Side-chain replacements in a nanobody against ribosomal protein L27

The target is 60S ribosomal protein L27 from Anaeramoeba flamelloides: MNIYKEKKAVILLRGRFAGRKAVVIQNWDEANPKGYNFPHCLVVGIDHYPKKINRQMKKRQKARRSSVKPFVKVVNQAHLMPTRYNISLNVSKKKANLKLFGDVSTRSEMKKELKKALTKKYLNGKNKWLFTKLRF

The starting nanobody, numbered sequentially along its chain, is: QVQLQESGGGLVQAGGSLRLSCAASGTTDGILFDGWYRQAPGKQREWVAGINPEGHTNYADFVKGRFTISRDNAKNTVFLQMNSLKPEDTAVYYCNRLIDDYEHEENPWGKGTQVTVSS

Folding the sequences together gives this model.
Amino acid sequence: MNIYKEKKAVILLRGRFAGRKAVVIQNWDEANPKGYNFPHCLVVGIDHYPKKINRQMKKRQKARRSSVKPFVKVVNQAHLMPTRYNISLNVSKKKANLKLFGDVSTRSEMKKELKKALTKKYLNGKNKWLFTKLRF
Amino acid sequence: QVQLQESGGGLVQAGGSLRLSCAASGTTDGILFDGWYRQAPGKQREWVAGINPEGHTNYADFVKGRFTISRDNAKNTVFLQMNSLKPEDTAVYYCNRLIDDYEHEENPWGKGTQVTVSS
């Protein structure tokens, strides 16, 4: 039984981002002898939340305020709390995966792709739950 | 709004047991999970255990195997059964309830309950 399958929305329980909402990108229910010695997930969440916009704002101001800064982490499954929500980001696995996470340059590009997907969801009014910060 | 009250703390010898209770009042809508946390003097508050509405539980590495989190929905109460207590478990224990509500602004921390484990 895999309760942390891809698209599962989770809450981080520990670390710098404790209390933050995130979405599972990839899941591993078993330790990898050449990688992580515990069941783990690659997750994406929101580091800096978007701000509200209105009709009176200039185009550049709207773009800046609606921008989302993501975080991407590999997290021990024991440090995640699963929720009932599932969220599709519509980012291909070739653009967001653990291999890309392992290198500074490719991780940065992956974050840019995830930022675009998250910003699109926010601007389209989708998955509002994800874009609300919890008081942890 | 949700109000939380921790109880069940006390002084116990190493190897002993305590059962902490977290009585919640207010709405039960939108609960994401309930958690226990602790804060020793001079240290930051740290997560101990969590339970979600579906019954999934997780524990911090330092307490795995010794503590059990559970919930009685009828009484709106969350418990932490603490066995094989060690002096390093000495701390004030807090419960916390995270609610899925866009308008949530409350600080959900209770007053805490002191646990002291003597050697």

All structures and binding effects here are computed, and only experiments could confirm them.

What happens when the nanobody takes Gly50Val in CDR2 with Leu98Ile and Pro108Asp in CDR3? It is predicted to bind worse, so the starting design remains the running best. Val50 lies against target Leu13 and Met81, where glycine only grazed Met81, and Ile98 keeps the contact with target Leu134. Asp108 loses proline's faint contact with target Arg135, and binder His56 loses its hydrogen bond to target Tyr4. No single replacement can be blamed.

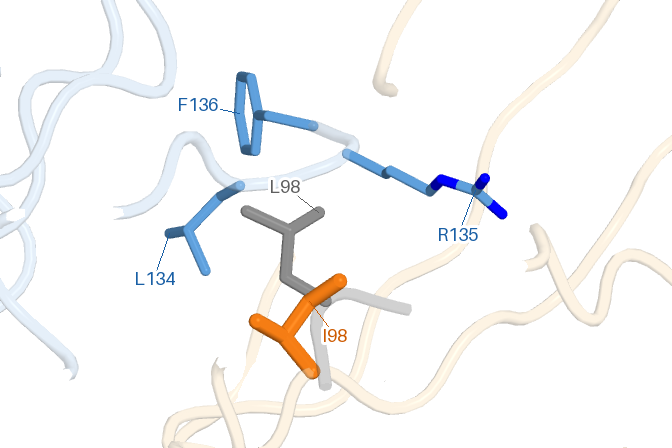
Leu98Ile is shown with target Leu134, Arg135 and Phe136, the old side chain in gray, the new in orange and target residues in blue. Dashes in these pictures mark polar contacts in a single prediction; a bond that most other predictions lack is treated as absent in the text.

How does Phe33Ser in CDR1 fare alongside Asn52Ile in CDR2 and Tyr102Gly in CDR3? The combination ranks far worse and cannot be placed reliably on the target. Phe33 had rested against target Ile11, Leu13, Met81 and Phe136, Asn52 had hydrogen-bonded to the backbone of target Pro82, and Tyr102 had met target Lys128 and Trp129. Any of these losses could matter.

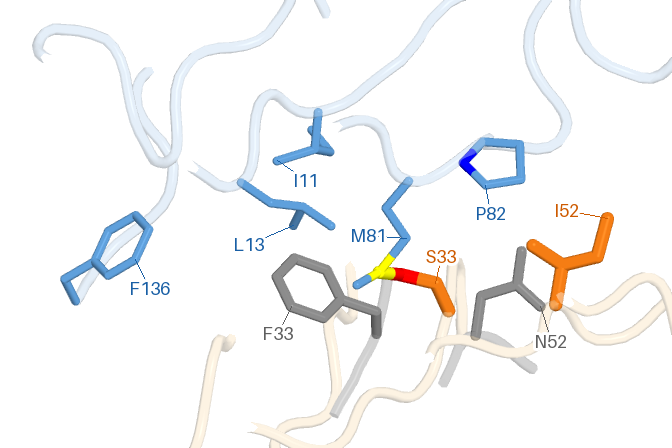
Phe33Ser and Asn52Ile are shown with target Ile11, Leu13, Met81, Pro82 and Phe136.

What about Asn58Lys in CDR2, with His104Gly and Glu105Gln in CDR3? This design ranks better and becomes the running best, carrying all three forward. Asn58 had hydrogen-bonded to the target backbone at Ala78 and Leu80. The longer lysine bonds instead to target Tyr4 and the Gln77 backbone, while lying along Leu13 and Met81. Binder His56 gives up its own bond to Tyr4, and binder Trp47 loses contact with target Arg14. Gly104 only brushes target Thr132 and Gln105 makes no lasting contact, though this trial cannot separate the three effects.

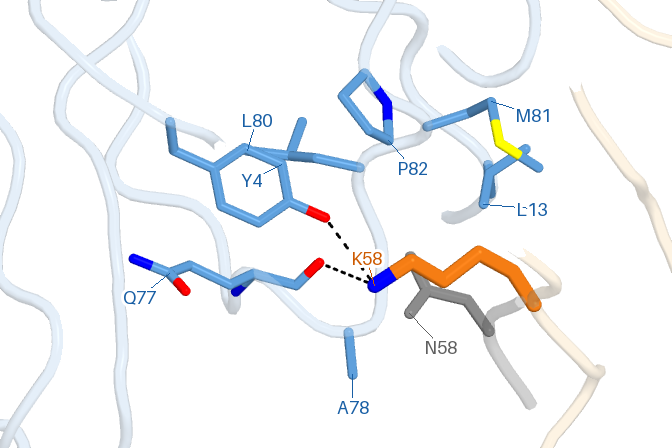
Asn58Lys is shown among target Tyr4, Leu13, Gln77, Ala78, Leu80 and Met81.

What follows from Glu54Met in CDR2 with Leu98Met and Pro108Ile in CDR3? The set is predicted to be severely damaging, leaving no dependable model of the complex. The original contacts are light: Glu54 with target Arg84, Leu98 with target Leu134 through Phe136, and Pro108 with target Arg135. They do not explain so large a drop.

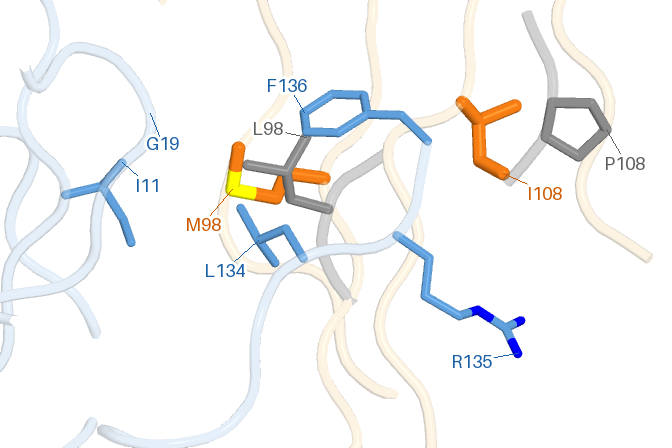
Leu98Met and Pro108Ile appear with target Ile11, Gly19, Leu134, Arg135 and Phe136.

What does Gly50Asn in CDR2 do alone? It ranks far worse, and its position on the target becomes uncertain. Glycine only skims target Met81, so its value probably lies in taking up no room. An amide here may crowd the interface and press polar atoms against a nonpolar surface.

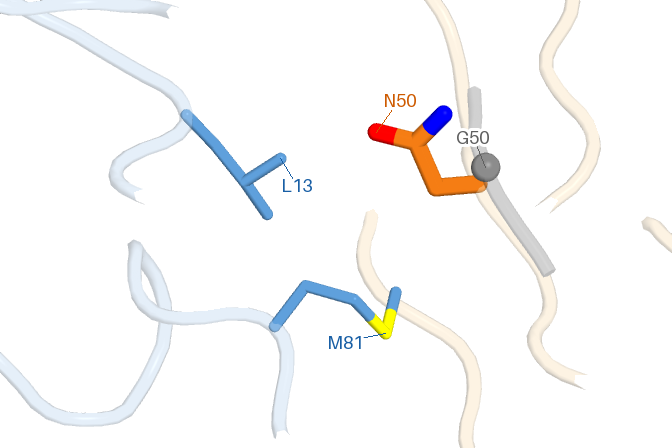
Gly50Asn is shown beside target Leu13 and Met81.

What if Lys58Asn restores the original CDR2 residue? The nanobody is predicted to bind far worse. Asparagine contacts target Leu13 and Ala78 and bonds to the Leu80 backbone, but lysine's links to target Tyr4, Gln77 and Met81 disappear. Other contacts shift both ways: binder His56 regains its bond to Tyr4, for example, while binder Leu32 loses target Tyr85. Because Gly104 and Gln105 remain, this trial isolates the benefit of Lys58, which stays.

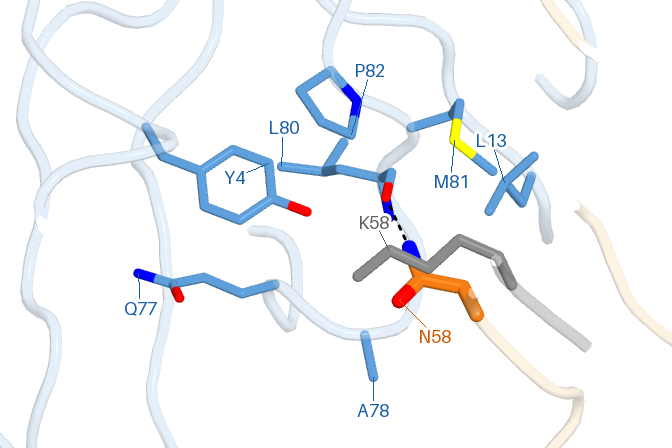
Lys58Asn is shown among target Tyr4, Leu13, Gln77, Ala78, Leu80 and Met81.

How does the design respond to Asp100Ser in CDR3? The replacement is predicted to be tolerated, with about the same rank, and is not adopted. Serine keeps the hydrogen bond to target Tyr85 but lacks aspartate's packing against that ring and target Trp129. The negative charge therefore seems dispensable.

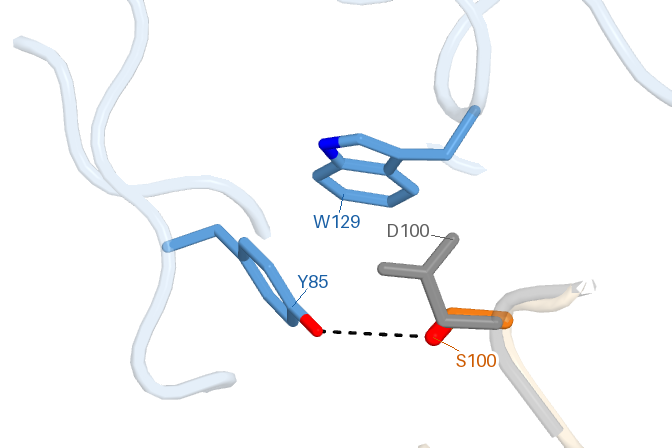
Asp100Ser appears with target Tyr85 and Trp129.

Where does Asn52Lys in CDR2, joined by Glu106Asp and Asn107Ala in CDR3, leave the design? It ranks far worse, with no trustworthy binding arrangement. Asn52 had touched target Met81 and bonded to the Pro82 backbone, while Glu106 and the backbone of Asn107 had engaged target Arg135. A long, charged lysine may not fit where a short amide did, but the other replacements could also contribute.

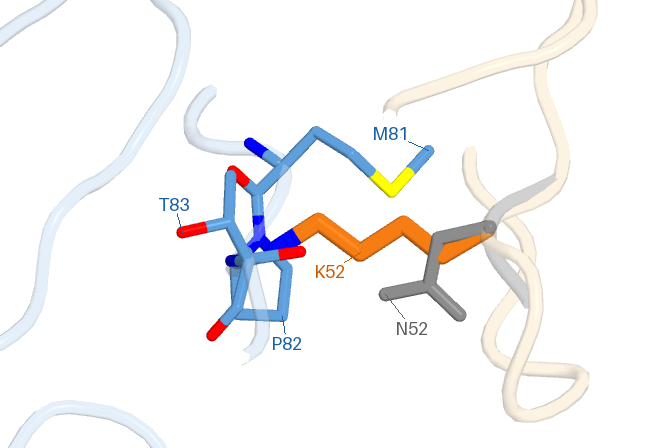
Asn52Lys, with the variant laid onto the earlier design's pose, is shown near target Met81, Pro82 and Thr83.

What comes of Phe33Trp, Glu54Ala and Asn107Ser, one in each CDR? Predicted binding is far worse, and the complex cannot be modelled with confidence. Phe33 had nestled among target Ile11, Met81 and Phe136, where tryptophan may be too bulky. That is only an inference, since Glu54 had grazed target Arg84 and the Asn107 backbone had bonded to target Arg135.

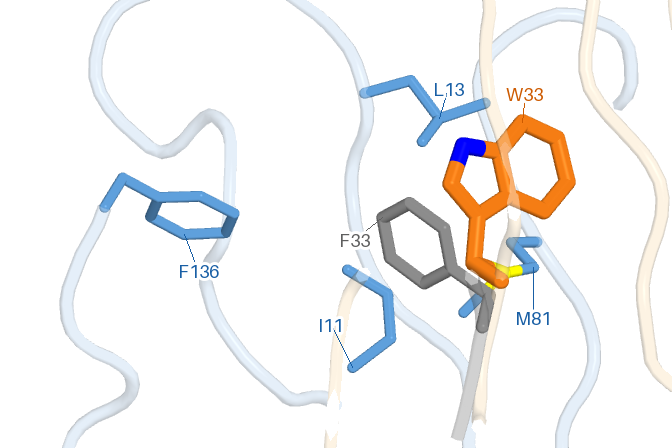
Phe33Trp is shown with target Ile11, Leu13, Met81 and Phe136.

What is the effect of Asp29Ser in CDR1? The rank is about the same, and the running best stands. Neither side chain holds a contact with the target, which fits the indifference. Binder Tyr37 loses its contact with target Phe136 at no evident cost.

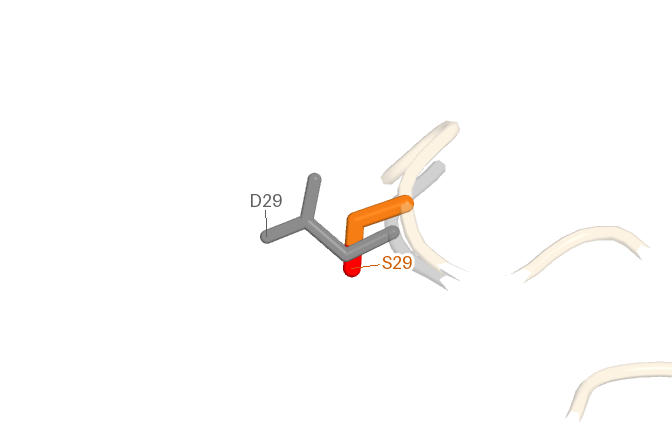
Asp29Ser is shown with no target residue near enough to draw.

And Phe33Met in CDR1? It is predicted to be advantageous and joins the running best. Methionine keeps the contacts with target Met81 and Phe136 and trades Ile11 for Leu13. A flexible nonpolar chain may fit this hydrophobic patch more comfortably than a rigid ring. That reading also suits small, polar serine and bulky tryptophan, although neither was tried alone.

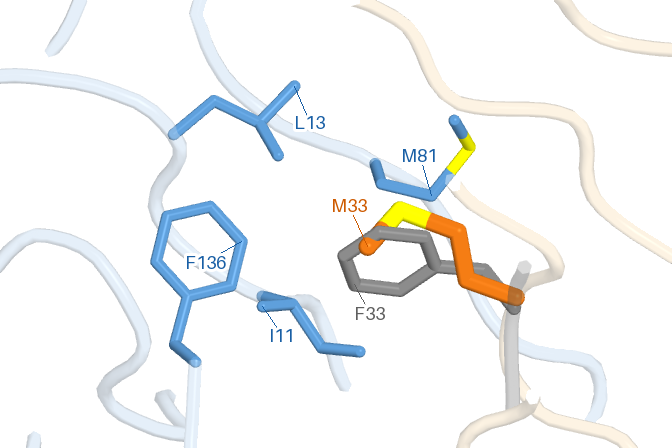
Phe33Met is shown with target Ile11, Leu13, Met81 and Phe136.

How does Asp100Met in CDR3 compare? It is predicted to bind better and is carried forward. In the preceding design, aspartate rests only against target Trp129, whereas methionine meets both Tyr85 and Trp129. Binder Asn96 also gains a hydrogen bond to the backbone of target Arg135. Since serine made little difference here, the gain probably reflects nonpolar contact with the aromatic rings more than removal of the charge.

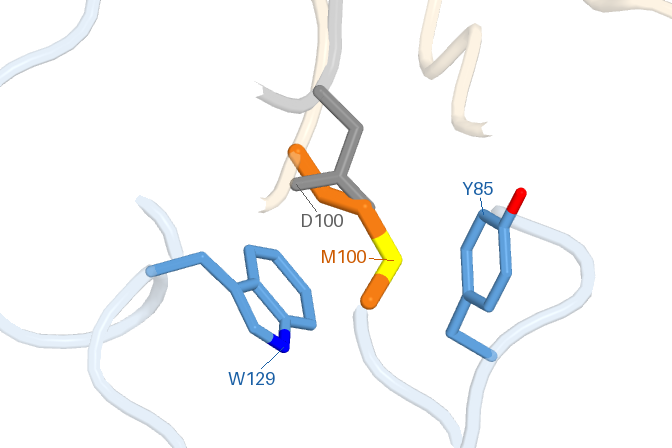
Asp100Met appears with target Tyr85 and Trp129.

What does Tyr59Trp in CDR2 bring? It is predicted to be tolerated without a gain, so tyrosine stays. Both residues hydrogen-bond to target Arg14 through their backbone, which would explain why a larger ring changes little.

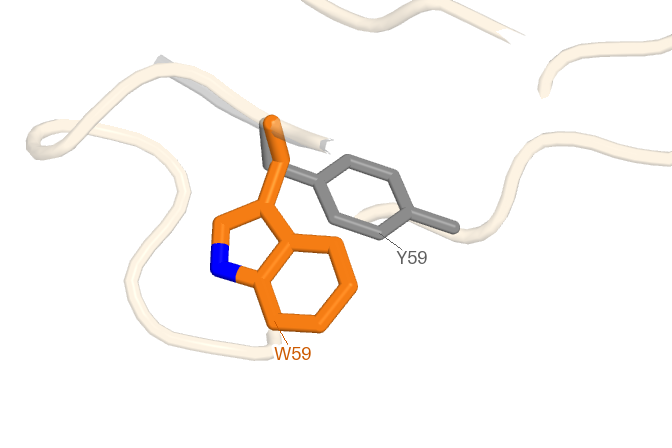
Tyr59Trp is shown without target residues, none being close enough to draw.

What if CDR3 receives Glu103Pro, Gln105Glu and Asn107Gly together? The design ranks about the same, and none is kept. Position 103 makes no stable target contact either way, and Glu105 only brushes target Lys133 and Arg135. Gly107 preserves the hydrogen bond to Arg135, which comes from the binder's backbone and needs no side chain.

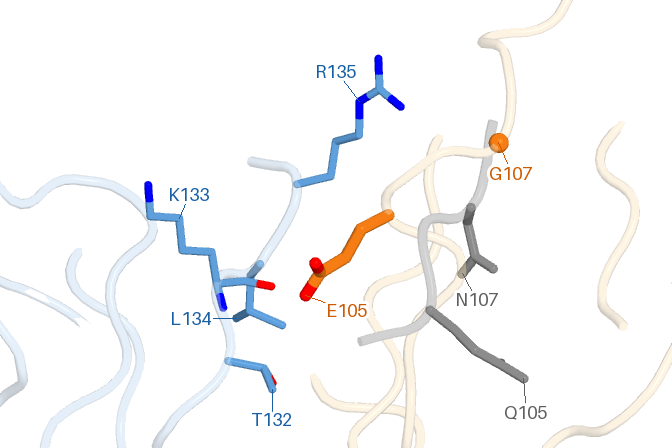
Asn107Gly and Gln105Glu are shown with target Thr132, Lys133, Leu134 and Arg135.

How do Leu32Phe in CDR1 and Gly50Thr and Tyr59Met in CDR2 fare together? They rank far worse, with no reliable placement on the target. Leu32 had fitted among target Ile11, Thr83, Tyr85, Trp129 and Leu134, Gly50 had sat beside target Met81, and Tyr59 had used its backbone to reach target Arg14. Crowding at 32 or 50 is plausible, but neither is isolated here.

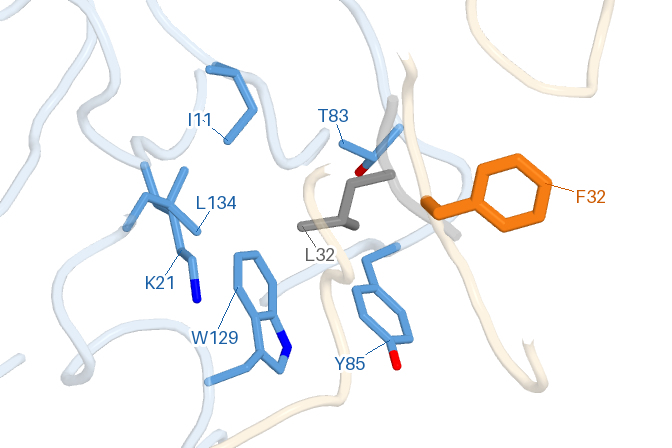
Leu32Phe is shown among target Ile11, Lys21, Thr83, Tyr85, Trp129 and Leu134.

What about Leu32Thr by itself? This CDR1 replacement is predicted to be severely damaging, and no convincing complex emerges. Threonine is shorter and more polar than leucine, so it probably cannot fill the largely hydrophobic space bordered by target Ile11, Tyr85, Trp129 and Leu134.

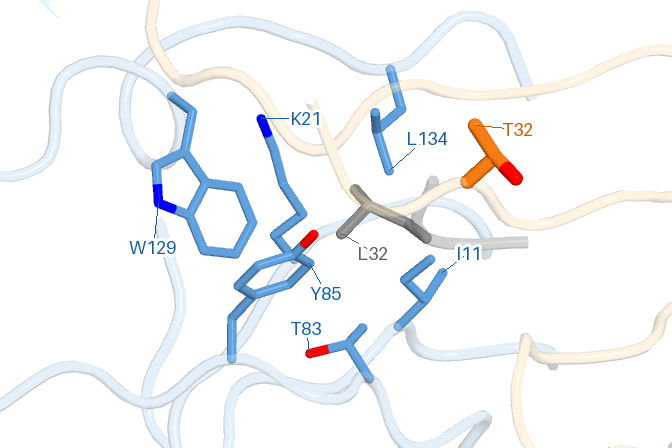
Leu32Thr, with the variant laid onto the earlier design's pose, appears with target Ile11, Tyr85, Trp129 and Leu134.

And Leu32Pro at the same position? It ranks far worse, again without a well-defined binding arrangement, so leucine stays. Proline is nonpolar, but its compact ring probably cannot span leucine's contacts from target Ile11 to Trp129. It also restricts the backbone and may distort CDR1.

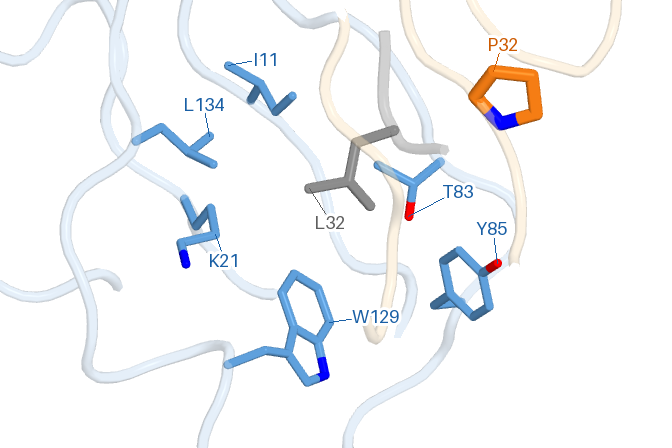
Leu32Pro, with the variant laid onto the earlier design's pose, appears with target Ile11, Tyr85, Trp129 and Leu134.

What does Pro108Ala do in CDR3? The nanobody is predicted to bind worse, and proline is retained. Its light touch on target Arg135 vanishes, and although binder Asn107 gains a bond to that residue's backbone, binder Leu32 loses target Trp129 and Leu134, and binder Trp47 loses target Phe136. These wider changes suggest that proline holds the loop in a shape that helps seat the whole nanobody.

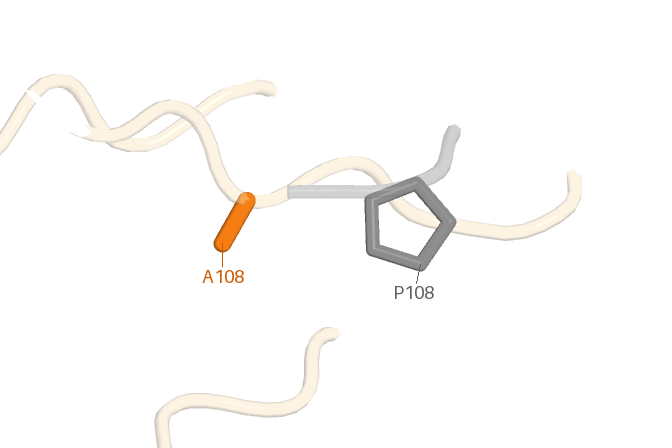
Pro108Ala is shown with the old binder laid onto the new pose and no target residue near enough to draw.

The best design overall carries Phe33Met, Asn58Lys, Asp100Met, His104Gly and Glu105Gln. It ranks far better than the start, and its interface is predicted with confidence. Its sequence is: QVQLQESGGGLVQAGGSLRLSCAASGTTDGILMDGWYRQAPGKQREWVAGINPEGHTKYADFVKGRFTISRDNAKNTVFLQMNSLKPEDTAVYYCNRLIMDYEGQENPWGKGTQVTVSS

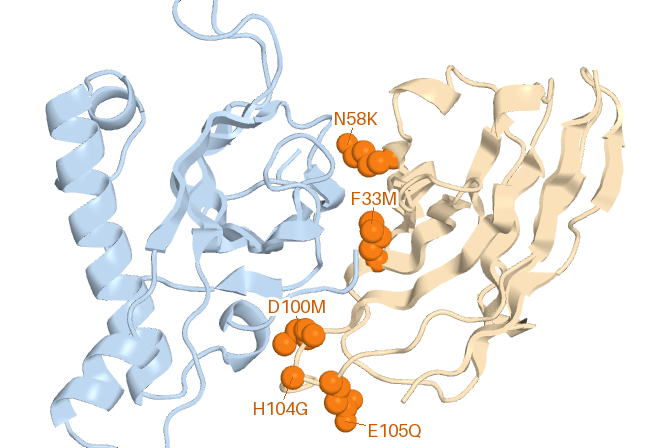
The whole final complex is shown with the target in pale blue, the binder in pale orange and side chains that differ from the start as orange spheres.

So what does this target want from a binder? The predictions favor nonpolar side chains of well-matched size and shape: leucine at binder position 32 among target Ile11, Tyr85, Trp129 and Leu134, methionine at 33 against target Leu13, Met81 and Phe136, and methionine at 100 against target Tyr85 and Trp129. At 58 they favor lysine, whose carbon chain can follow target Leu13 and Met81 while its tip bonds to Tyr4 and the Gln77 backbone.

Around these, the modelled interface keeps binder Asn52 bonded to the backbone of target Pro82, binder Leu98 against target Leu134, and framework Tyr37 and Trp47 against target Phe136. Binder Glu54 and Asp61 form salt bridges with target Arg84 and Arg14, respectively. No trial tests any of these supporting residues alone.

The predictions also favor keeping Gly50 and Pro108 in the binder, despite how little they touch. They argue against adding a side chain at 50, shortening Leu32 or Lys58 and, less certainly, putting a tiny polar or very bulky residue at 33. Binder positions that make little contact, such as 29, 103 and 105, or that bond through the backbone, such as 59 and 107, appear to leave more freedom.